# Reading a Nanobody Interface Against a HemS/ChuX-Domain Protein

The target was a haemin-degrading HemS/ChuX domain-containing protein from Bacteroidota; the sequence used may be one domain of it. Proteins of this family are associated with bacterial haem handling.

Target sequence: MNAVAESKASTLRAAWEGLKKSKPTLRIRDCAQELGVSEAELLATTVGDYSTKLEGDWTKLVERLPELGRVMSLTRNEGCVLEHKGPFQKIEIMGPPTHRMATVIGPIETRVFFSAWKFGFAVRLQTPHGLQQSIQIFDEAGNAVTKIF

The site combined a helical stretch (Lys60 to Leu68), strand residues (Ser51 to Lys53, Ala122 to Arg124, Gln133 to Ile135) and loops around Gly48 to Tyr50 and Leu54 to Asp57. It therefore offered greasy patches, several positive charges and exposed backbone.

The binder was a nanobody, a single antibody domain that binds mainly through three loops, CDR1 to CDR3. Both chains are numbered sequentially from their first residue.

Starting binder: QVQLQESGGGLVQAGGSLRLSCAASERTSSLYWMGWFRQGPGKEREFAAAIFSLLDATYYADSVKGRFTISRDNDKNTVYLQMNSLKPDDTAVYYCAATDSIFVVDYRRPEEYDYWGQGTQVTVSS

A model of the two together, with the target as the first chain:
């Protein structure tokens, strides 16, 4: 791994830690905005600490989400947070490779457009409310696409 | 309870190839992370390769990247390490490791893996 990328990540992480101390109620999305970076860039500073970067075929991940049992699927933008609790169940992958998608039917009902799935992380974070585990997916701009808790 | 058994080690000349196998003796749970660590003479155990089965994602130490390939078969509980262009520095006991946790934060750390094989010796002569 090159030293320049590690130095920038260390500098960014230090700025984020400082921001968390001065504004402890800010969520990672808000911290990213204040620091002028994407949420994925901030989360990437935690790789090896409390997250790991996931790479691979996202269709395989989605097909096996039912193995996780009961989860909370969270999708958020500036105007709305959707929280679906339950298992992933009926999943169909379709479409050509350039526009591959999935439909999910059941307690969690959603459509997934894999062209927007660029970066992923497994996160294991100790919080005041206990251990939080999630898979977090980001688009090419580094904005959150969806998170599974 | 999962038991891992390595096979395929041996003596090989520099530049040669070996293929290691690791079979899980029980398949009642998914082993989401499987990998290989190695310990050379007088060295600490170090990460070589890992595979995350939910994505079929593969990860490699810089020292083996391009020469080693980790893979798994369709039954999901057997993993292989194809070792090409072997060097004397690759001489080590190779250990298979696994965990049924999805949420591994650093796949390079032995502490992330719950199950370990007993190791297979690979010796690369110059």
């Amino acid at each position: 791994m090159n030293a320049v990328a590690e130095s920038k990540a260390s500098t960014l992480r230090a700025a984020w830690e400082g921001l968390k101390k001065s504004k402890p109620t800010l969520r990672i999305r808000d911290c990213a905005q204040e620091l002028g970076v994407s949420e994925a860039e901030l989360l990437a500073t935690t790789v090896g600490d409390y997250s790991t970067k996931l790479e691979g075929d996202w269709t395989k991940l989605v097909e096996r989400l039912p193995e996780l049992g009961r989860v909370m699927s969270l999708t958020r933008n500036e105007g709305c947070v959707l929280e679906h609790k339950g298992p992933f169940q009926k999943i169909e992958i379709m479409g050509p490779p350039t526009h591959r998608m999935a439909t999910v039917i059941g307690p969690i009902e959603t459509r997934v457009f894999f062209s927007a799935w660029k970066f992923g992380f497994a996160v294991r974070l100790q919080t005041p409310h206990g251990l939080q585990q999630s898979i977090q997916i980001f688009d090419e701009a580094g904005n959150a696409v969806t998170k599974i808790f | 309870q999962v038991q891992l058994q390595e096979s395929g080690g041996g003596l090989v000349q520099a530049g040669g190839s070996l293929r290691l196998s690791c079979a899980a003796s029980e398949r009642t749970s998914s082993l989401y992370w499987m990998g290989w660590f190695r310990q050379g003479p007088g060295k600490e155990r170090e990460f070589a390769a890992a595979i995350f089965s939910l994505l079929d994602a593969t990860y490699y130490a810089d020292s083996v990247k391009g020469r080693f390939t980790i893979s798994r078969d369709n039954d999901k509980n057997t993993v292989y390490l194809q070792m090409n262009s072997l060097k004397p520095d690759d001489t080590a006991v190779y250990y298979c490791a696994a965990t049924d946790s999805i949420f591994v934060v650093d796949y390079r750390r032995p502490e992330e893996y719950d199950y370990w094989g007993q190791g297979t010796q690979v010796t690369v002569s110059s």

Structures and binding outcomes alike were computed here; none was measured. Each candidate was compared with the running best, the most favorably predicted design up to that point.

## 1. Candidate L54T, F103Y

It seems that L54T with F103Y, when placed in the running best, was strongly unfavorable to predicted binding. The starting design stayed as the running best.

In CDR2, binder Leu54 had rested against target Leu61 and Arg64, and its backbone had bonded to that of Leu61. In CDR3, binder Phe103 had covered target Arg124, Gln133 and Ser134, with a backbone hydrogen bond to Arg124. The model settled on no trustworthy pose for the variant, so the new contacts are unknown. Both substitutions added polarity to greasy side chains, which may have hurt, but their effects cannot be separated.

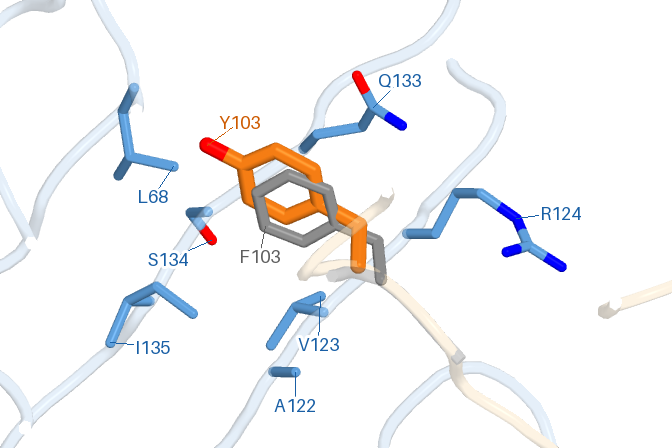
Close-up of F103Y, old side chain gray and new one orange, with target residues in blue including Arg124, Gln133 and Ser134. Throughout, dashed lines are the polar contacts of just the one model drawn; some don't hold up in repeat predictions, and the text doesn't count them.

## 2. Candidate S29N, M34L, S53T, V105A

The S29N, M34L, S53T, V105A variant was predicted to gain affinity for the target. It became the running best.

In CDR1, binder Ser29 had made no steady contact; Asn29 lay against target Arg64 and bonded to it through its backbone. Position 34, also in CDR1, touched nothing steadily before or after. In CDR2, Thr53 kept the backbone hydrogen bond to Arg64 but lost the one made by the serine side chain. In CDR3, Val105 had leaned on target Tyr50, Ser51 and Arg124, whereas Ala105 made only light contact there. Binder Phe103 meanwhile reached target Ala122 and Ile135. Some CDR2 contacts disappeared, including the backbone bond between binder Leu54 and target Leu61. The smaller alanine may have let the loop sit closer, but four substitutions came together and none can claim the gain.

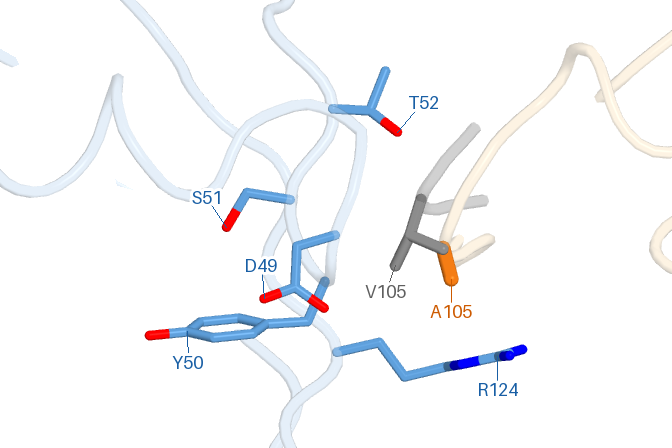
Close-up of V105A with target residues Tyr50, Ser51, Thr52 and Arg124.

## 3. Candidate F52N, Y107F

Entry for the F52N, Y107F variant of this binder. Predicted verdict: impaired binder. The running best was kept.

Binder Phe52, in CDR2, had lain against target Leu54; Asn52 made no steady contact. In CDR3, Phe107 stayed against target Thr52 just as Tyr107 had. The clearest loss was therefore at position 52, where a polar side chain was probably a poor partner for a leucine. Phe103 also lost its contact with target Ala122, so the cause was not fully isolated.

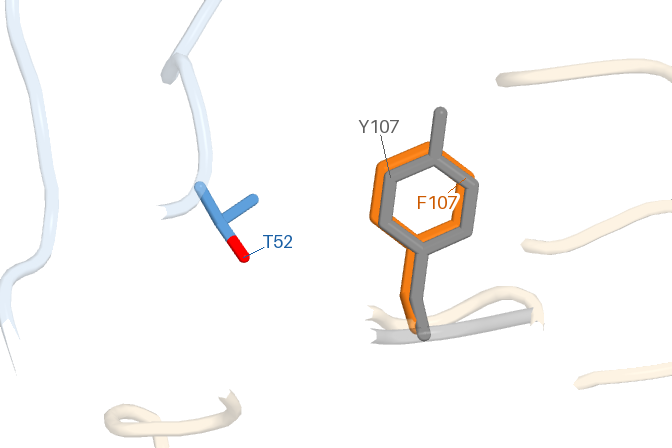
Close-up of Y107F with target residue Thr52.

## 4. Candidate W33F, A57T, I102L, A105V

It seems that W33F, A57T, I102L and A105V, when placed together in the running best, were strongly unfavorable to predicted binding. The running best did not change.

Binder Trp33, in CDR1, had rested against target Thr52. Ala57 in CDR2 had lightly met target Glu55, and Ile102 in CDR3 had done the same with Leu68. Ala105, also in CDR3, had skimmed the strand and loop from Gly48 to Thr52, plus Arg124. No reliable pose emerged for the variant, so the contacts cannot say which change mattered. A105V restored the starting residue, but in different company.

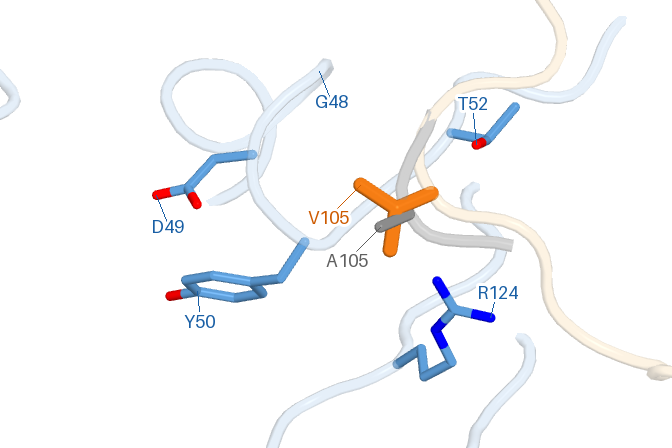
Close-up of A105V with target residues Gly48, Tyr50, Thr52 and Arg124.

## 5. Candidate L54A, L55R

The L54A, L55R variant was predicted to lose a great deal of affinity for the target. It was set aside.

Both positions sit in CDR2. Binder Leu54 had lain against target Leu61 and Arg64, while binder Leu55 had nestled among target Leu54, Trp58 and Leu61. The prediction gave no dependable placement for the variant. One substitution shortened a greasy side chain and the other introduced a positive charge near Lys60 and Arg64; either may have contributed.

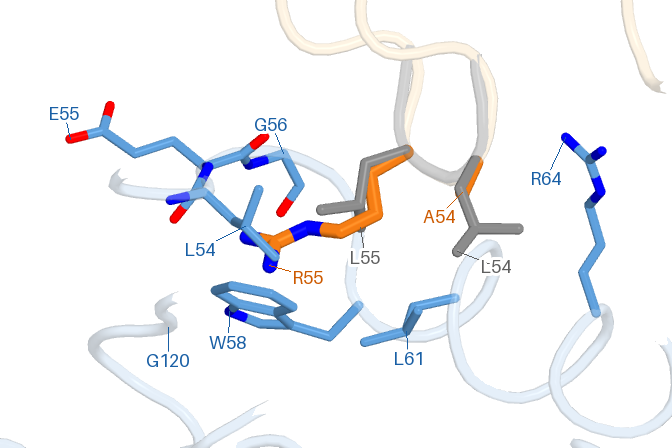
Close-up of L55R and L54A, with the variant laid onto the earlier design's pose, and target residues including Leu54, Trp58, Leu61 and Arg64.

## 6. Candidate V104Y, A105V

Entry for the V104Y, A105V variant of this binder. Predicted verdict: impaired binder. The running best stood.

Binder Val104, in CDR3, had made a backbone hydrogen bond to target Thr52. Tyr104 instead bonded through its backbone to Arg124 and spread across Tyr50, Ser51, Thr52, Val123 and Arg124. Val105 took over the backbone bond to Thr52. Binder Phe103, however, lost its packing against target Ala122 and Arg124. The bulky tyrosine may have crowded its neighbor, so that new contacts came at the expense of established ones.

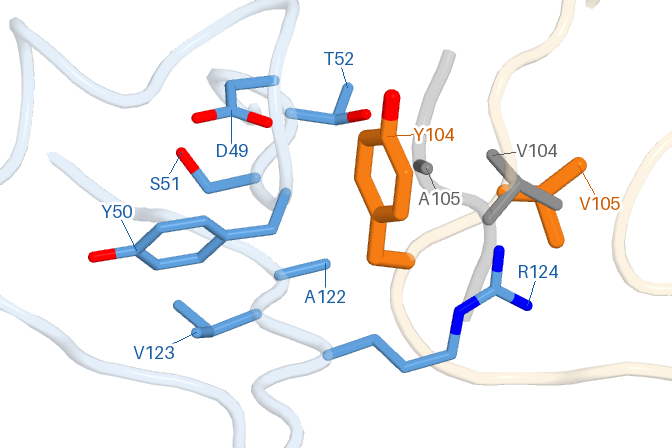
Close-up of V104Y and A105V with target residues Tyr50, Thr52, Ala122 and Arg124.

## 7. Candidate F103R, V104Q

It seems that F103R with V104Q, when placed in the running best, was strongly unfavorable to predicted binding. Neither substitution was carried forward.

Both residues lie in CDR3. Binder Phe103 had covered target Ala122, Arg124, Gln133, Ser134 and Ile135 and made a backbone bond to Arg124; Val104 had bonded through its backbone to Thr52. The variant yielded no pose worth reading in detail. Arg103 would have brought a positive charge toward Arg124, a likely source of repulsion, though V104Q may have shared the blame.

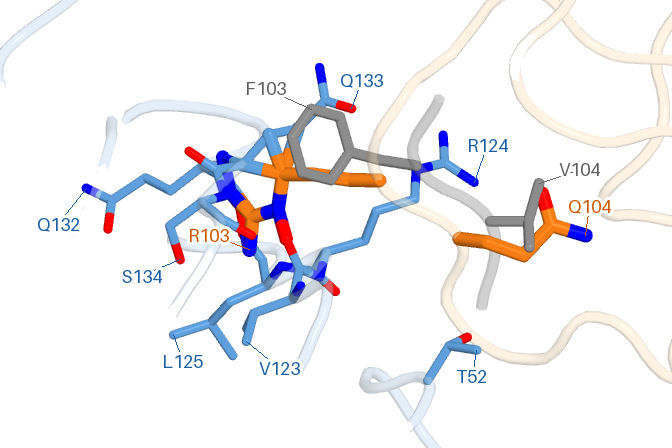
Close-up of F103R and V104Q with target residues Thr52, Arg124, Gln133 and Ser134.

## 8. Candidate F103W, V104E

The F103W, V104E variant was predicted to lose much of its affinity for the target. The running best held its place.

The same CDR3 contacts were at stake: the broad face of Phe103 and the backbone bond from Val104 to target Thr52. Again the modelled complex was too uncertain to show what replaced them. Tryptophan is aromatic but larger than phenylalanine, so it may not have fitted the same space. The new acid at position 104 prevents a firm conclusion.

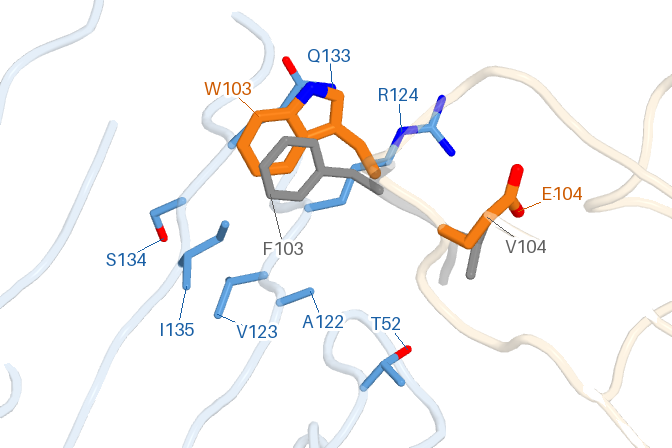
Close-up of F103W and V104E with target residues Thr52, Ala122, Arg124 and Ile135.

## 9. Candidate F52N, F103L

Entry for the F52N, F103L variant of this binder. Predicted verdict: severely impaired binder. The running best remained in use.

In CDR2, Phe52 had met target Leu54; in CDR3, Phe103 had spanned Ala122, Arg124 and the strand from Gln133 to Ile135. No credible interface was returned for the pair. F52N had appeared before in a variant with a smaller predicted loss, which hints that Leu103 added harm. Leucine is greasy but smaller than phenylalanine and not aromatic, so it may have covered this surface less well.

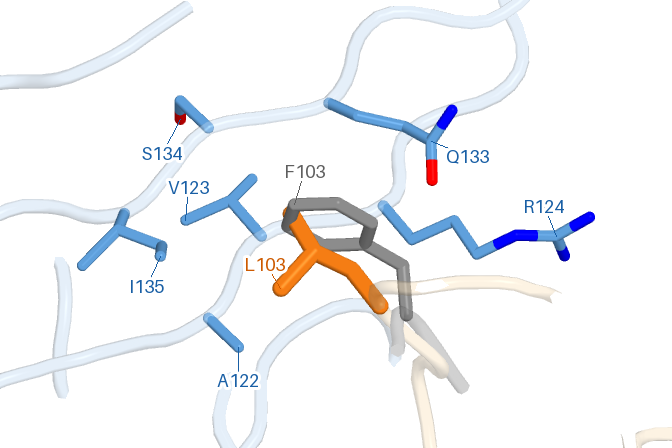
Close-up of F103L with target residues Ala122, Arg124, Gln133 and Ile135.

## 10. Candidate Y32L, L55F

It seems that Y32L with L55F, when placed in the running best, was strongly unfavorable to predicted binding. Both were dropped.

Binder Tyr32, in CDR1, had hydrogen-bonded to target Glu67, which a leucine side chain cannot do. In CDR2, Leu55 had sat against target Leu54, Trp58 and Leu61, where phenylalanine would have been bulkier. Without a firm pose, the relative cost of these two changes stayed unknown.

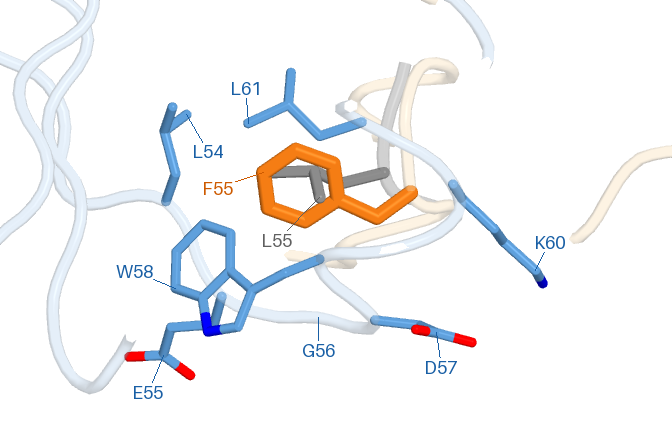
Close-up of L55F with target residues Leu54, Trp58, Lys60 and Leu61.

## 11. Candidate L55N, D114K

The L55N, D114K variant was predicted to gain affinity for the target. It became the new running best.

In CDR2, binder Leu55 had made greasy contacts with target Leu54, Trp58 and Leu61. The Asn55 side chain instead hydrogen-bonded to the backbone of target Glu55 and Asp57, and it lay against Asp57, Lys60 and Leu61. A small polar side chain probably suited this exposed backbone. Position 114, in CDR3, had no steady contact before or after, so the contacts do not explain any share it had. Elsewhere, Ala105 gained a backbone bond to Gly48, while Tyr59 exchanged a bond to the Lys53 backbone for packing against Glu55.

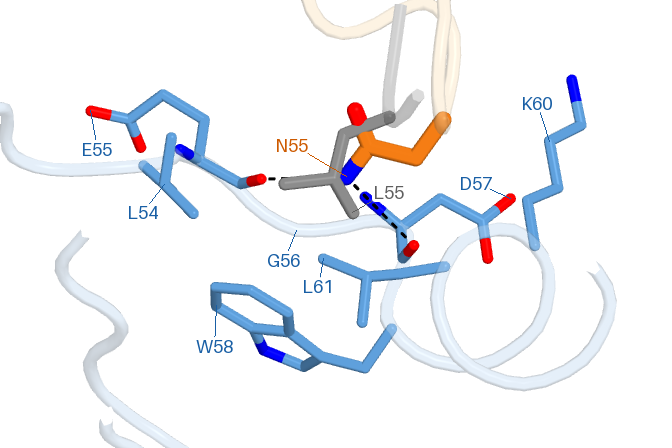
Close-up of L55N with target residues Glu55, Asp57, Lys60 and Leu61.

## 12. Candidate Y32G, L54G, D56N, F103L

Entry for the Y32G, L54G, D56N, F103L variant of this binder. Predicted verdict: severely impaired binder. The running best was retained.

Here the model moved the binder to a different place on the target. Gly32, in CDR1, made no steady contact, where Tyr32 had lightly met Arg64 and Glu67. In CDR2, Gly54 bonded backbone to backbone with target Arg13 instead of engaging Arg64, and Asn56 brushed Thr11 where Asp56 had been near Lys60. In CDR3, Leu103 met Ala40, Glu41 and Phe119, far from the patch that Phe103 had covered. Removing several side chains at once may have left too little to hold the original pose; no single change can be blamed.

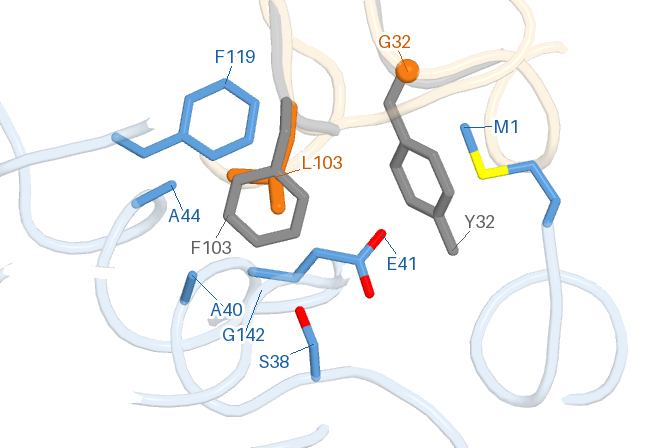
Close-up of F103L and Y32G, with the old binder laid onto the new pose, and target residues including Ala40, Glu41 and Phe119.

## 13. Candidate F52L, N55K

It seems that F52L with N55K, when placed in the running best, was strongly unfavorable to predicted binding. The running best was unchanged.

Both substitutions fell in CDR2. Phe52 had rested on target Leu54, and the Asn55 side chain had bonded to the backbone of Glu55 and Asp57 beside Lys60. The variant's pose was not reliable enough to interpret. Lys55 would have placed a positive charge near Lys60, a plausible penalty, but F52L may also have mattered.

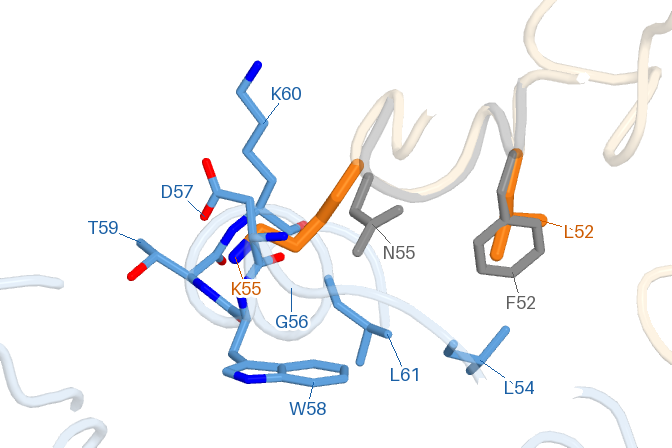
Close-up of N55K and F52L, with the variant laid onto the earlier design's pose, and target residues including Leu54, Asp57, Lys60 and Leu61.

## 14. Candidate N29S, N55L

The N29S, N55L variant was predicted to lose a great deal of affinity for the target. The running best kept both asparagines.

In CDR1, Ser29 preserved the backbone hydrogen bond to target Arg64 but lost the packing that Asn29 had supplied. In CDR2, Leu55 gave up the side-chain bonds to the backbone of Glu55 and Asp57 and returned to Leu54, Trp58 and Leu61. Tyr59 recovered its bond to the Lys53 backbone, yet the overall prediction was much poorer. Losing the polar match at position 55 was a likely contributor, with N29S as a possible partner.

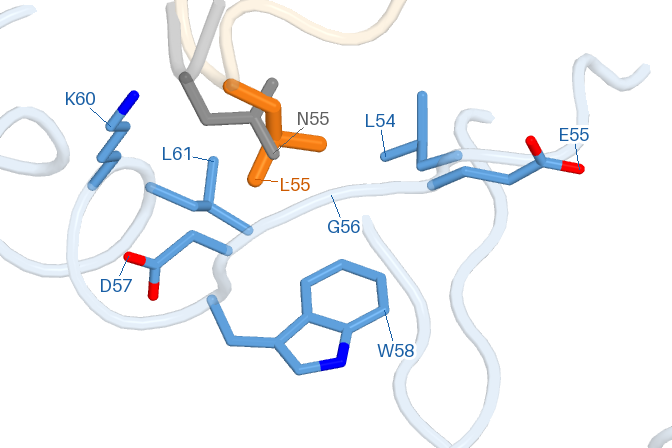
Close-up of N55L with target residues Leu54, Glu55, Asp57 and Leu61.

## 15. Candidate D106S, R109Y

Entry for the D106S, R109Y variant of this binder. Predicted verdict: improved binder. It became the running best.

Both positions are in CDR3. Asp106 had lain against target Gly48, whereas Ser106 only grazed Thr52. The Arg109 side chain had hydrogen-bonded to the Gly48 backbone; Tyr109 kept such a bond and also packed against that glycine. Tyrosine's aromatic ring may have suited this small, open surface better, although D106S was not tested apart from it.

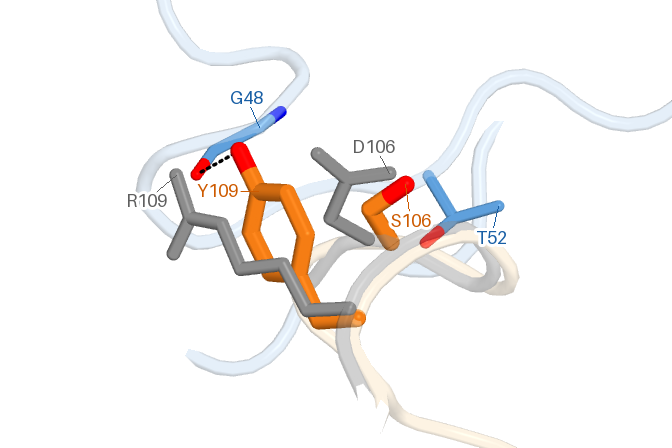
Close-up of D106S and R109Y with target residues Gly48 and Thr52.

## The design that emerged

The last candidate was the overall best, with predicted binding far better than that of the starting design. It carried S29N, M34L, S53T, L55N, V105A, D106S, R109Y and D114K.

Final binder: QVQLQESGGGLVQAGGSLRLSCAASERTNSLYWLGWFRQGPGKEREFAAAIFTLNDATYYADSVKGRFTISRDNDKNTVYLQMNSLKPDDTAVYYCAATDSIFVASYRYPEEYKYWGQGTQVTVSS

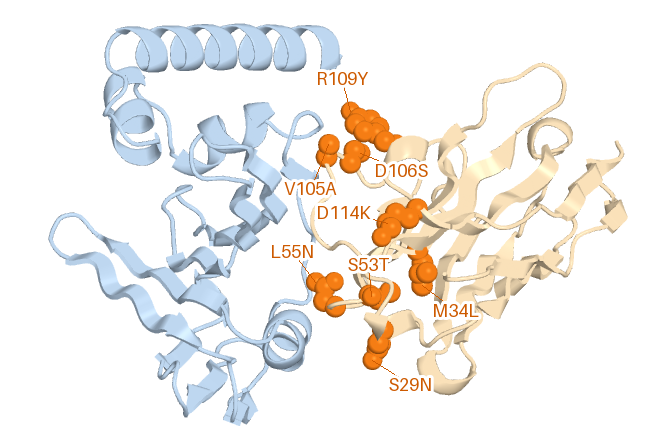
The whole final complex, with the target in pale blue, the binder in pale orange and the side chains that differ from the start as orange spheres.

## What this target wants from a binder

The predictions favor phenylalanine at binder position 103, covering target Ala122, Arg124 and the strand from Gln133 to Ile135. Tyrosine, arginine, tryptophan and leucine all accompanied large predicted losses, though always with other substitutions. Beside it, Val104 is best left alone, and alanine at 105 looks preferable to valine in the improved design.

In CDR2, the predictions favor greasy side chains at two positions: Phe52 against target Leu54, and Leu54 near Arg64. Position 55 is different. Asparagine, which can bond to the backbone of Glu55 and Asp57, outperformed leucine, while arginine, lysine and phenylalanine all appeared in badly weakened variants. Added positive charge deserves caution near Lys60, Arg64 and Arg124.

Tyrosine at 109 appears to suit Gly48, and Asn29 to suit Arg64, but both rest on grouped substitutions. Tyr32 is worth keeping, with the same doubt. Binder Glu112 forms a modelled salt bridge with target Arg124; it was never varied, so its value is inferred from opposite charge alone. The broader lesson is to match each part of the surface in kind, and not to assume that more contacts mean better predicted binding.